# Side-chain changes in a minibinder against an acetyltransferase

A tryptophan on a strand of the target, an acetyltransferase, was the landmark of this site, offering both a broad ring for packing and a nitrogen for hydrogen bonding. Other aromatic residues lay near it, and a helix and several loops brought charged and polar groups to the surface. All structures here were predicted, and every judgment of binding was computed from them, not measured.

Target sequence: MPELLTPRLRCSPLQLDDWSFFLSLQQDPQVMLYVADPRPQAAIREAFDSRLPPWTPGDEHWLCLVVRDRLTHTPLGLTGYQHHQRDIAEVGFLFAPAAQGRGYGYESLRALCDYAFTTGGVRRLTASVTAGNEASKQLLLKAGFRLEGELRENYWLNGRWHNDWLFGRLRGESDAP

Starting binder sequence: LERSYERVKAYLERRGFTVLRVSTSENENYITIYFSAKRGNKVMHLRLQYDKASGVIRLFRDR

Here is the predicted structure of the unmutated complex.
């Protein structure tokens, strides 16, 4: 199981006692605004359970890491990826409102990408972002992802179809311009 | 809605998935069945939503 260390962060695998933090993010309308419509707690619990260890590189369930402040141990967010066929993996991240806008998303995503491309055996990382989610778009661009397309009316959210922005990054590409 | 769920379940079962119904919820606008489909360590989290206003049933995979 990976543990990722950055200057400010410790990202470690989801554990049973992270349930309340996981739930708090999934139930926060600010966090979920561009991500998903509300789900009942039973559905959130099943998603949580499916993300628990064990996990090894190539497993097709989500790797889910809790992003914590390295000094205070305060949980700040979740980051991870799901491996798909042909060594392509999809990243995802959610951050508590108080943790947003502090560079934590970029710092953790960069570490995750480095792990994925090395130990994780990933060849290509992807991300899907609901159109209008400028914060996630800018985060992905800063992390070296390229905007590769826009799928029209691809995702149902809040009573209507939304476009999706599709991003990709290849192993060996720099996250610096 | 229940008939649509049974059709989706049967479709997934023919492809080797085990389908588990997790919850059914209802609000002012929707009736929704939440379920999962598992094959090996691949897990999909799904919802089948009935829109009360339009009568349309939609299948979504949760992110």

The 63-residue binder presented its strands to the target. Its Val22, Tyr34, Ser36 and His45 met the helix carrying target Glu46, while its Gln49, Arg58 and Phe60 gathered around the landmark, target Trp156. Each variant was made from the best design so far, the incumbent, and compared with it.

1. The D62P variant was predicted to bind less avidly than the incumbent. Binder Asp62, in the loop after the fourth strand, had formed a salt bridge with target Arg39. With proline there, the binder could not be placed reliably, so the new contacts were unknown. Proline restricts the backbone as well as removing the charge, and that restriction may have been the trouble. The starting design stayed.

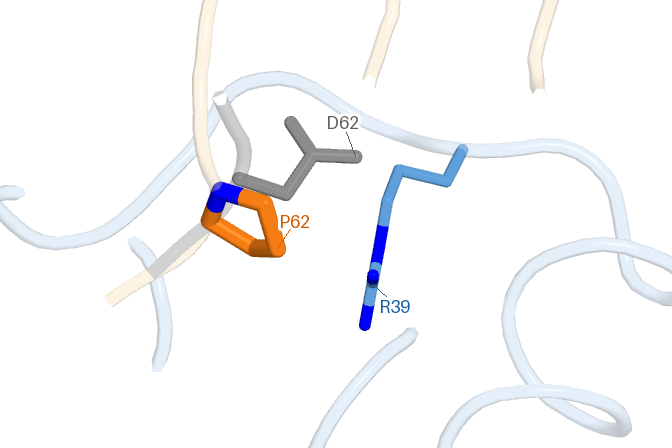
The D62P change beside target Arg39, with the old side chain in gray, the new one in orange and the target in blue. Dashes in these pictures mark polar contacts in a single prediction; some don't hold up in repeat predictions, and the text doesn't count them.

2. The thing to know about F60Q was that it greatly strengthened the predicted interaction. On the binder's fourth strand, Phe60 had rested against target Trp156 and Trp161. Glutamine lay against target Tyr155 and Trp156 and hydrogen-bonded to the Trp156 backbone, which a phenyl ring cannot do. Elsewhere, binder Tyr30 replaced Gln49 as a hydrogen-bond partner of target Trp156, binder Lys38 gained a salt bridge with target Glu46, and the backbone of binder Val43 bonded to target Gln82, although binder Arg47 stopped packing against target Arg39. The benefit probably reflected both the amide's bond and a wider resettling of the binder. This variant became the incumbent.

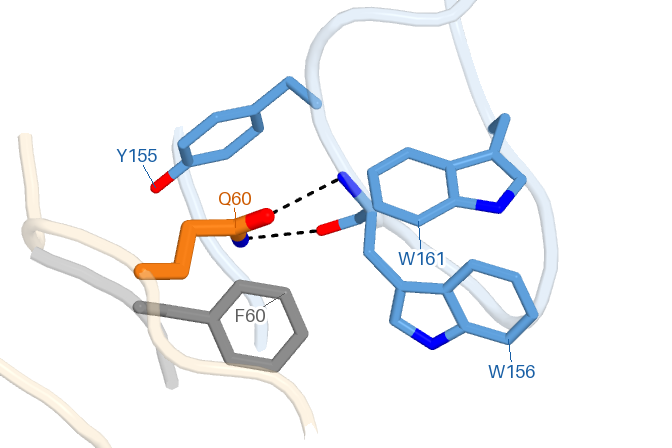
The F60Q change among target Tyr155, Trp156 and Trp161.

3. K38R seemed not to matter for predicted binding. Lys38, on the binder's second strand, formed a salt bridge with Glu46 of the target helix, and arginine did the same. Either positive group apparently served. Binder Arg47 also no longer lay close to the like charge of target Arg39, without evident benefit, and Lys38 was retained.

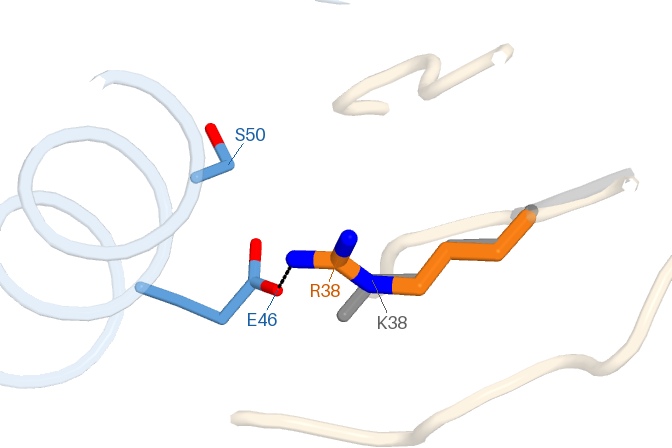
The K38R change near target Glu46 and Ser50.

4. For R61H, the computed verdict was that binding held steady. Arg61, on the binder's fourth strand, had paired with the negative charge of target Glu90. The shorter, mostly neutral histidine lacked that salt bridge but made a backbone hydrogen bond to target Tyr155. The bridge was perhaps worth little, or its loss was offset. The incumbent stood.

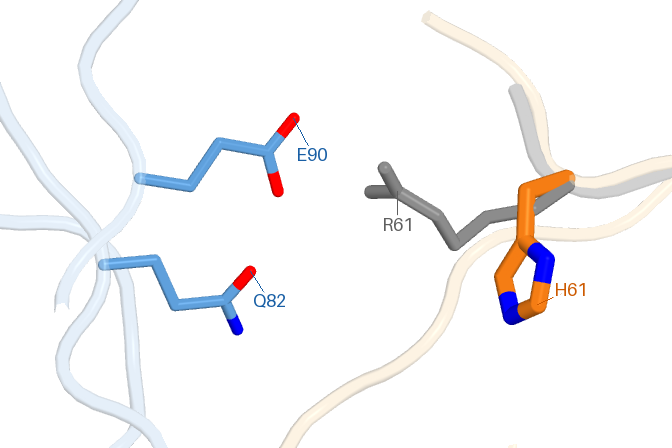
The R61H change near target Gln82 and Glu90.

5. The V22F variant was expected to bind less avidly than the incumbent. Val22, on the binder's first strand, had fitted against the target helix at Ala42 and Glu46, whereas phenylalanine met Ala43 and Glu46. Target Glu46 lost its hydrogen bond from binder Ser36 and its salt bridge with binder Lys38, and binder His45 came away from target Ala47. The large ring probably wedged the sheet away from the helix, and valine was kept.

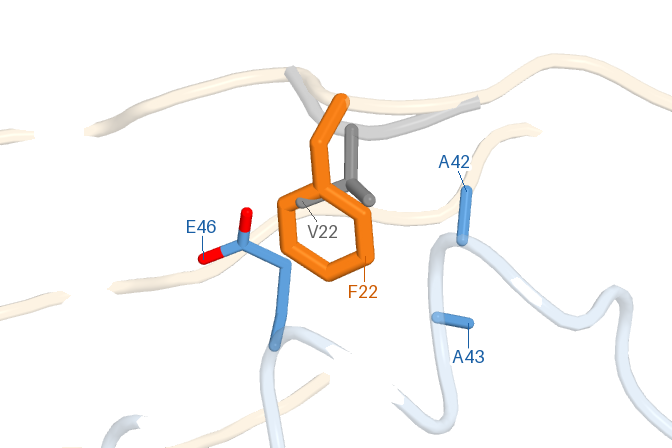
The V22F change against target Ala42, Ala43 and Glu46.

6. The main point about N41T was that it strengthened the modelled interaction. Asn41, in a binder loop, had packed against and hydrogen-bonded to target Asp59, while also bonding to the backbone of target Glu60 and His61. Threonine gave up the hydrogen bond to Asp59 but kept the rest, and binder Val43 now settled against target His61. The branched side chain may have favored a loop shape that fitted the opposing loop more closely. N41T was carried forward.

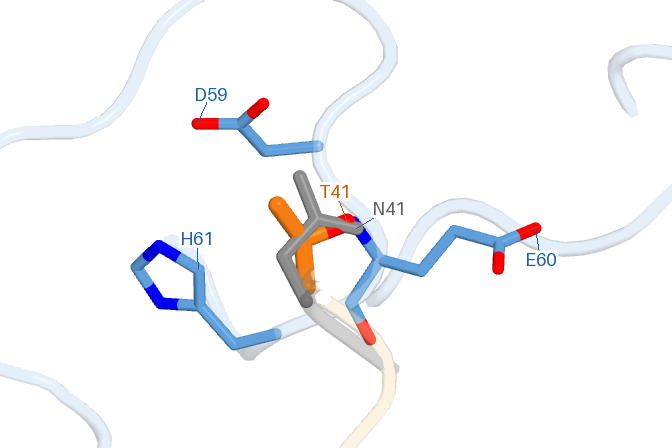
The N41T change beside target Asp59, Glu60 and His61.

7. L20K+R47H seemed, in the prediction, to help binding. Leu20, on the binder's first strand, had only grazed target Glu46, whereas lysine lay along it and formed a salt bridge, as binder Lys38 lost its own. On the third strand, binder Arg47 had hydrogen-bonded to the backbone of target Asp37, while histidine merely brushed target Tyr155. Binder Arg63 gained a backbone hydrogen bond to target Arg39 and lost its bond to target Thr130. Better pairing with Glu46 or less positive charge near Arg39 could have contributed, but neither change was tested alone. Both entered the incumbent.

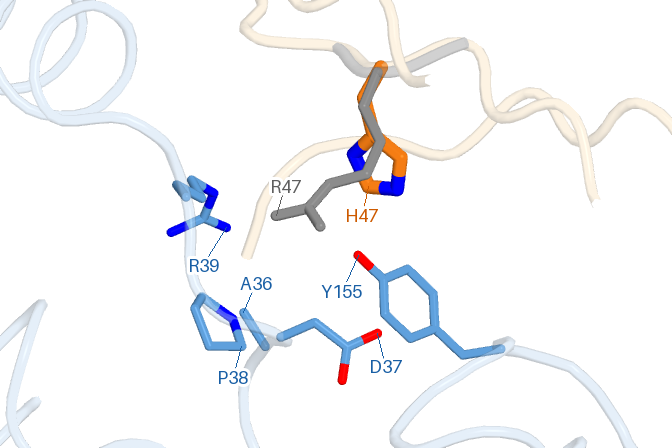
The R47H change with target Ala36, Asp37, Pro38, Arg39 and Tyr155.

8. With R61Q in the binder, predicted binding was steady. Arg61 had made a salt bridge with target Glu90 and a backbone hydrogen bond to target Tyr155. Neutral glutamine kept only a glancing contact with Tyr155. As with histidine, removing the charge had no evident cost, which suggested that this bridge contributed little. The incumbent was unchanged.

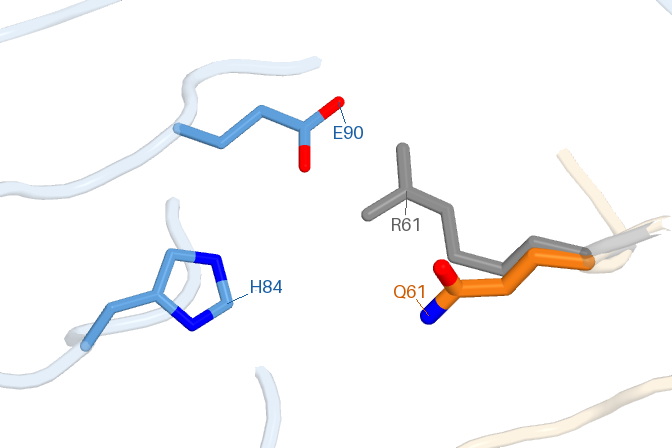
The R61Q change near target His84 and Glu90.

9. The H45N variant was predicted to bind much as the incumbent did. His45, on the binder's third strand, had packed against target Glu46 and Ala47 and hydrogen-bonded to target Ser50. The smaller asparagine scarcely reached this helix, but binder Val43 gained packing against Ser50, which may have compensated. Histidine stayed.

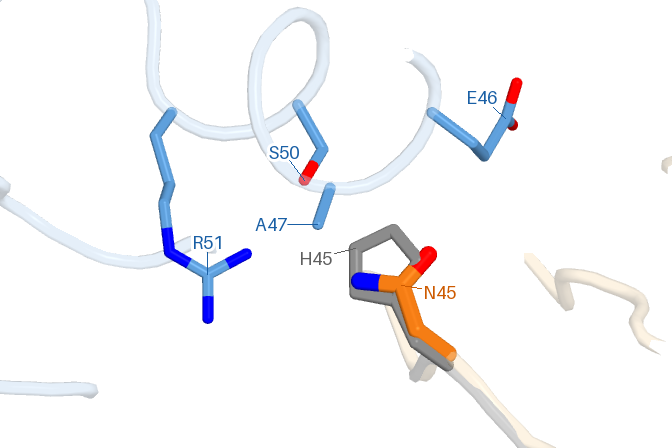
The H45N change facing target Glu46, Ala47, Ser50 and Arg51.

10. The point to note about H45E was that it left the predicted interaction about the same. Glutamate preserved the histidine's contact with target Ala47 and hydrogen bond to target Ser50, lost the packing against target Glu46, and added a salt bridge with target Arg51. The cost of shedding water from a carboxylate, or of placing it near Glu46, may have cancelled the new attraction. The change was not adopted.

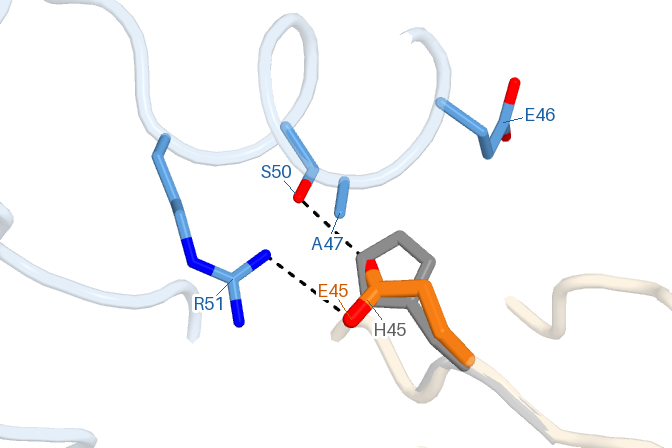
The H45E change facing target Glu46, Ala47, Ser50 and Arg51.

11. R63I appeared to make no difference to computed binding. Arg63, the binder's terminal residue, had lain against target Val35 and Tyr155, with a salt bridge to target Asp164 and a backbone hydrogen bond to target Arg39. Isoleucine instead packed against target Trp62 and bonded through its backbone to target Arg51. A chain end is often mobile enough to trade one set of partners for another, as apparently happened here. Arg63 remained.

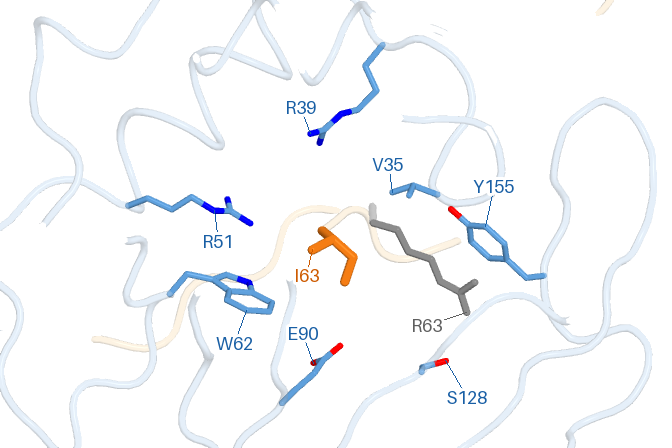
The R63I change with target residues including Val35, Arg39, Arg51, Trp62 and Tyr155.

12. The computed verdict on D62S was steady binding. Binder Asp62 had packed against target Arg39 and paired with its charge, whereas serine only skimmed target Arg39 and Tyr155. The salt bridge therefore looked dispensable, and the earlier result with proline more likely arose from the backbone than from the lost charge. The incumbent stood.

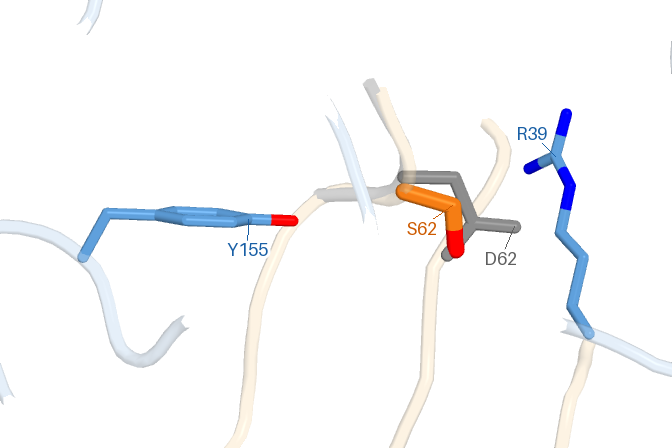
The D62S change near target Arg39 and Tyr155.

13. The Q60M variant was expected to bind about as well as the incumbent. Methionine kept the glutamine's packing against target Tyr155 and Trp156 but lost the hydrogen bond to the Trp156 backbone, while binder Arg63 regained its bond to target Thr130. This suggested that glutamine's advantage over phenylalanine owed much to a slender, flexible shape, which methionine shares. Gln60 was retained.

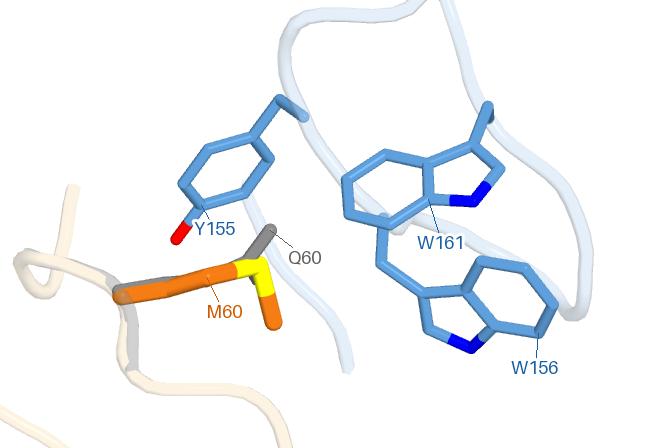
The Q60M change among target Tyr155, Trp156 and Trp161.

14. The thing to know about V56E+D62E was that it left the modelled interaction essentially alone. Position 56, on the binder's fourth strand, had no persistent contact with the target as either valine or glutamate. At binder position 62, the longer acid reproduced the aspartate's packing and salt bridge with target Arg39, so the interface chemistry was largely conserved. Neither change was carried forward.

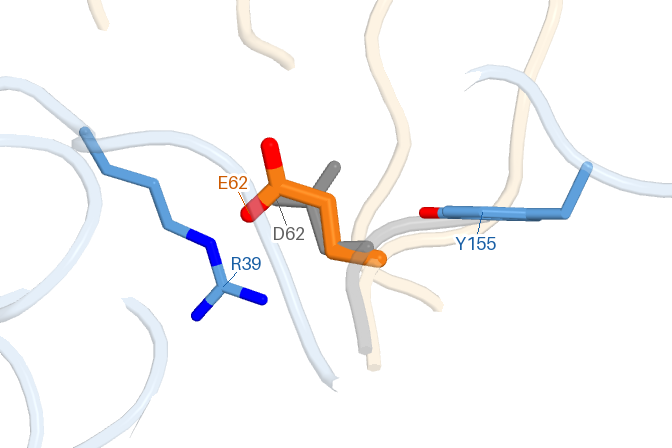
The D62E change near target Arg39 and Tyr155.

15. R58K seemed immaterial to predicted binding. Arg58, on the binder's fourth strand, lay against target Trp156 and Trp161, and lysine did likewise. Each offers a long hydrocarbon stem ending in a positive charge, a combination that generally suits tryptophan rings and probably explained the equivalence. Arginine stayed.

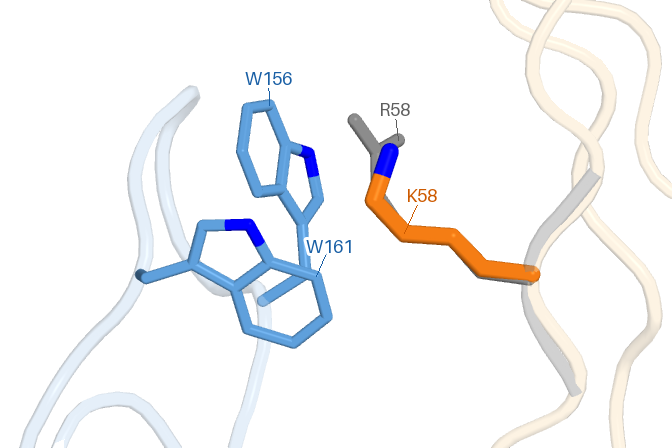
The R58K change against target Trp156 and Trp161.

16. For D51F+R63N, the computed verdict was that binding worsened. Asp51, on the binder's third strand, had lightly touched target Trp156, and phenylalanine found no lasting partner. Binder Asn63 kept the backbone bond to target Arg39 and met target Trp62, but gave up the arginine's contacts with target Val35, Tyr155 and Asp164. Isoleucine had lost those same contacts without penalty, so they did not readily explain the decline, and neither change could be blamed alone. Both were dropped.

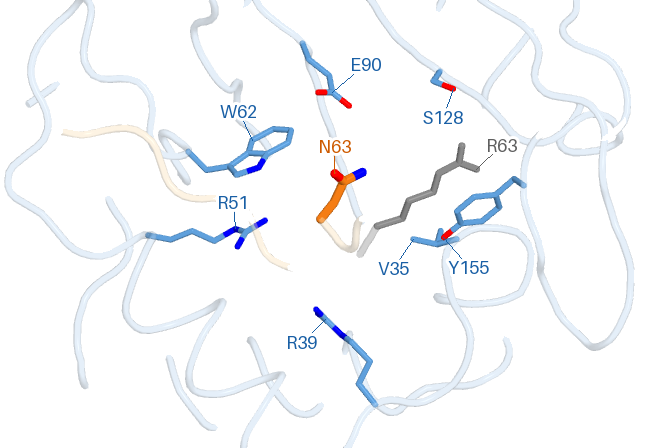
The R63N change with target residues including Val35, Arg39, Trp62 and Tyr155.

17. The R63L variant was predicted to bind about as avidly as the incumbent. Of the terminal arginine's contacts, leucine kept only the backbone hydrogen bond to target Arg39, and binder Arg61 lost its backbone bond to target Tyr155. Binder Val43 gained packing against target Ser50. The salt bridge with target Asp164 again appeared unnecessary, but the incumbent was not displaced.

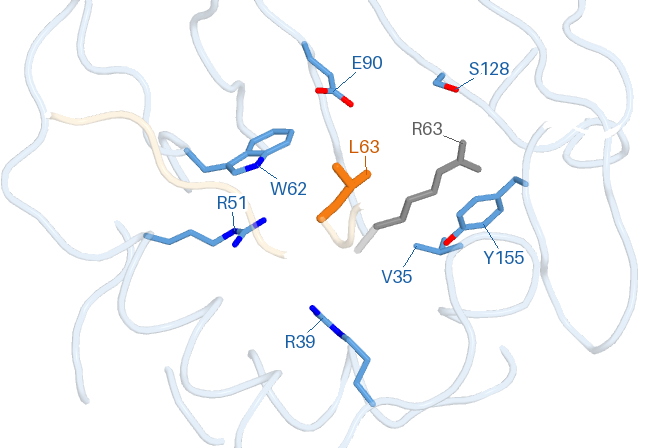
The R63L change with target residues including Val35, Arg39, Trp62 and Tyr155.

18. The main point about S23A+H45N was that it left the predicted interaction much as it was. Ser23, on the binder's first strand, had hardly reached target Pro40 and Ala42, whereas alanine set its methyl group against Pro40. Binder Asn45 again loosened the histidine's hold on the target helix, while binder Val43 met target Ser50 and binder Lys38 recovered its salt bridge with target Glu46. Small gains and losses may have balanced, and neither change was kept.

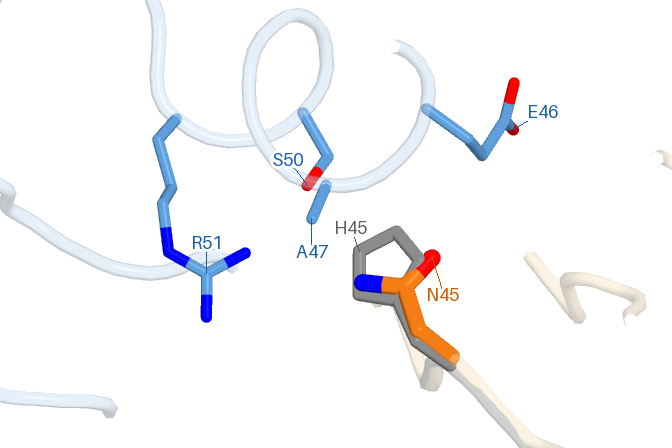
The H45N change of S23A+H45N, facing target Glu46, Ala47, Ser50 and Arg51.

19. S23A+R61K seemed not to affect computed binding. Binder Ala23 again rested against the nonpolar ring of target Pro40. Binder Lys61 kept the arginine's backbone hydrogen bond to target Tyr155 but, despite its charge, did not bridge to target Glu90. This agreed with the tolerance shown to histidine and glutamine at that position, and the incumbent stood.

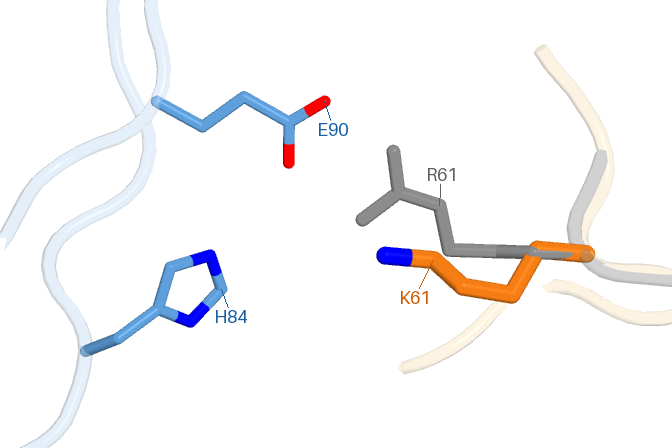
The R61K change near target His84 and Glu90.

The best design overall was variant 7, which carried L20K+N41T+R47H+F60Q. Its interface was modelled with confidence, and it was predicted to bind far better than the starting design.

Final binder sequence: LERSYERVKAYLERRGFTVKRVSTSENENYITIYFSAKRGTKVMHLHLQYDKASGVIRLQRDR

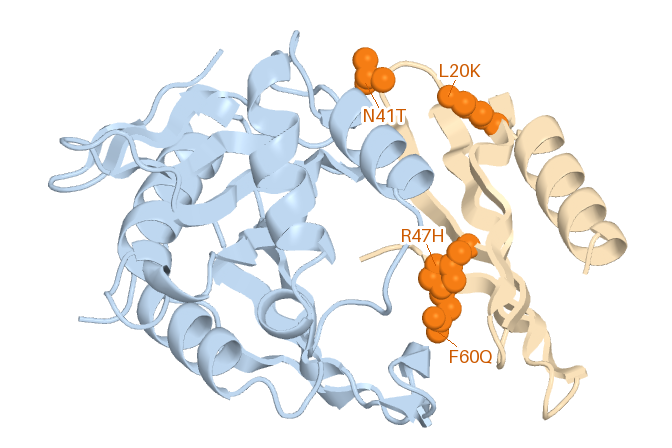
The whole final complex, with the target in pale blue, the binder in pale orange and the side chains that differ from the start as orange spheres.

The predictions favored a binder that engaged the target's aromatic patch, its helix and its acidic loop together. At target Tyr155, Trp156 and Trp161, they preferred a slender side chain at binder position 60, either glutamine or methionine, and accepted arginine or lysine at 58. At the helix around target Glu46, they favored a compact valine at binder position 22, which left Ser36 free to hydrogen-bond, and lysine at 20 together with histidine at 47, a pair judged only in combination. At the target loop from Asp59 to His61, they favored threonine at binder position 41, with Val43 packed alongside.

Binder positions 45, 61, 62 and 63 each tolerated the loss of polar contacts, so a modelled salt bridge or hydrogen bond was not in itself evidence of importance. The features to avoid, according to the predictions, were a bulky phenylalanine at binder position 22 or 60, proline at 62, and the combination of phenylalanine at 51 with asparagine at 63.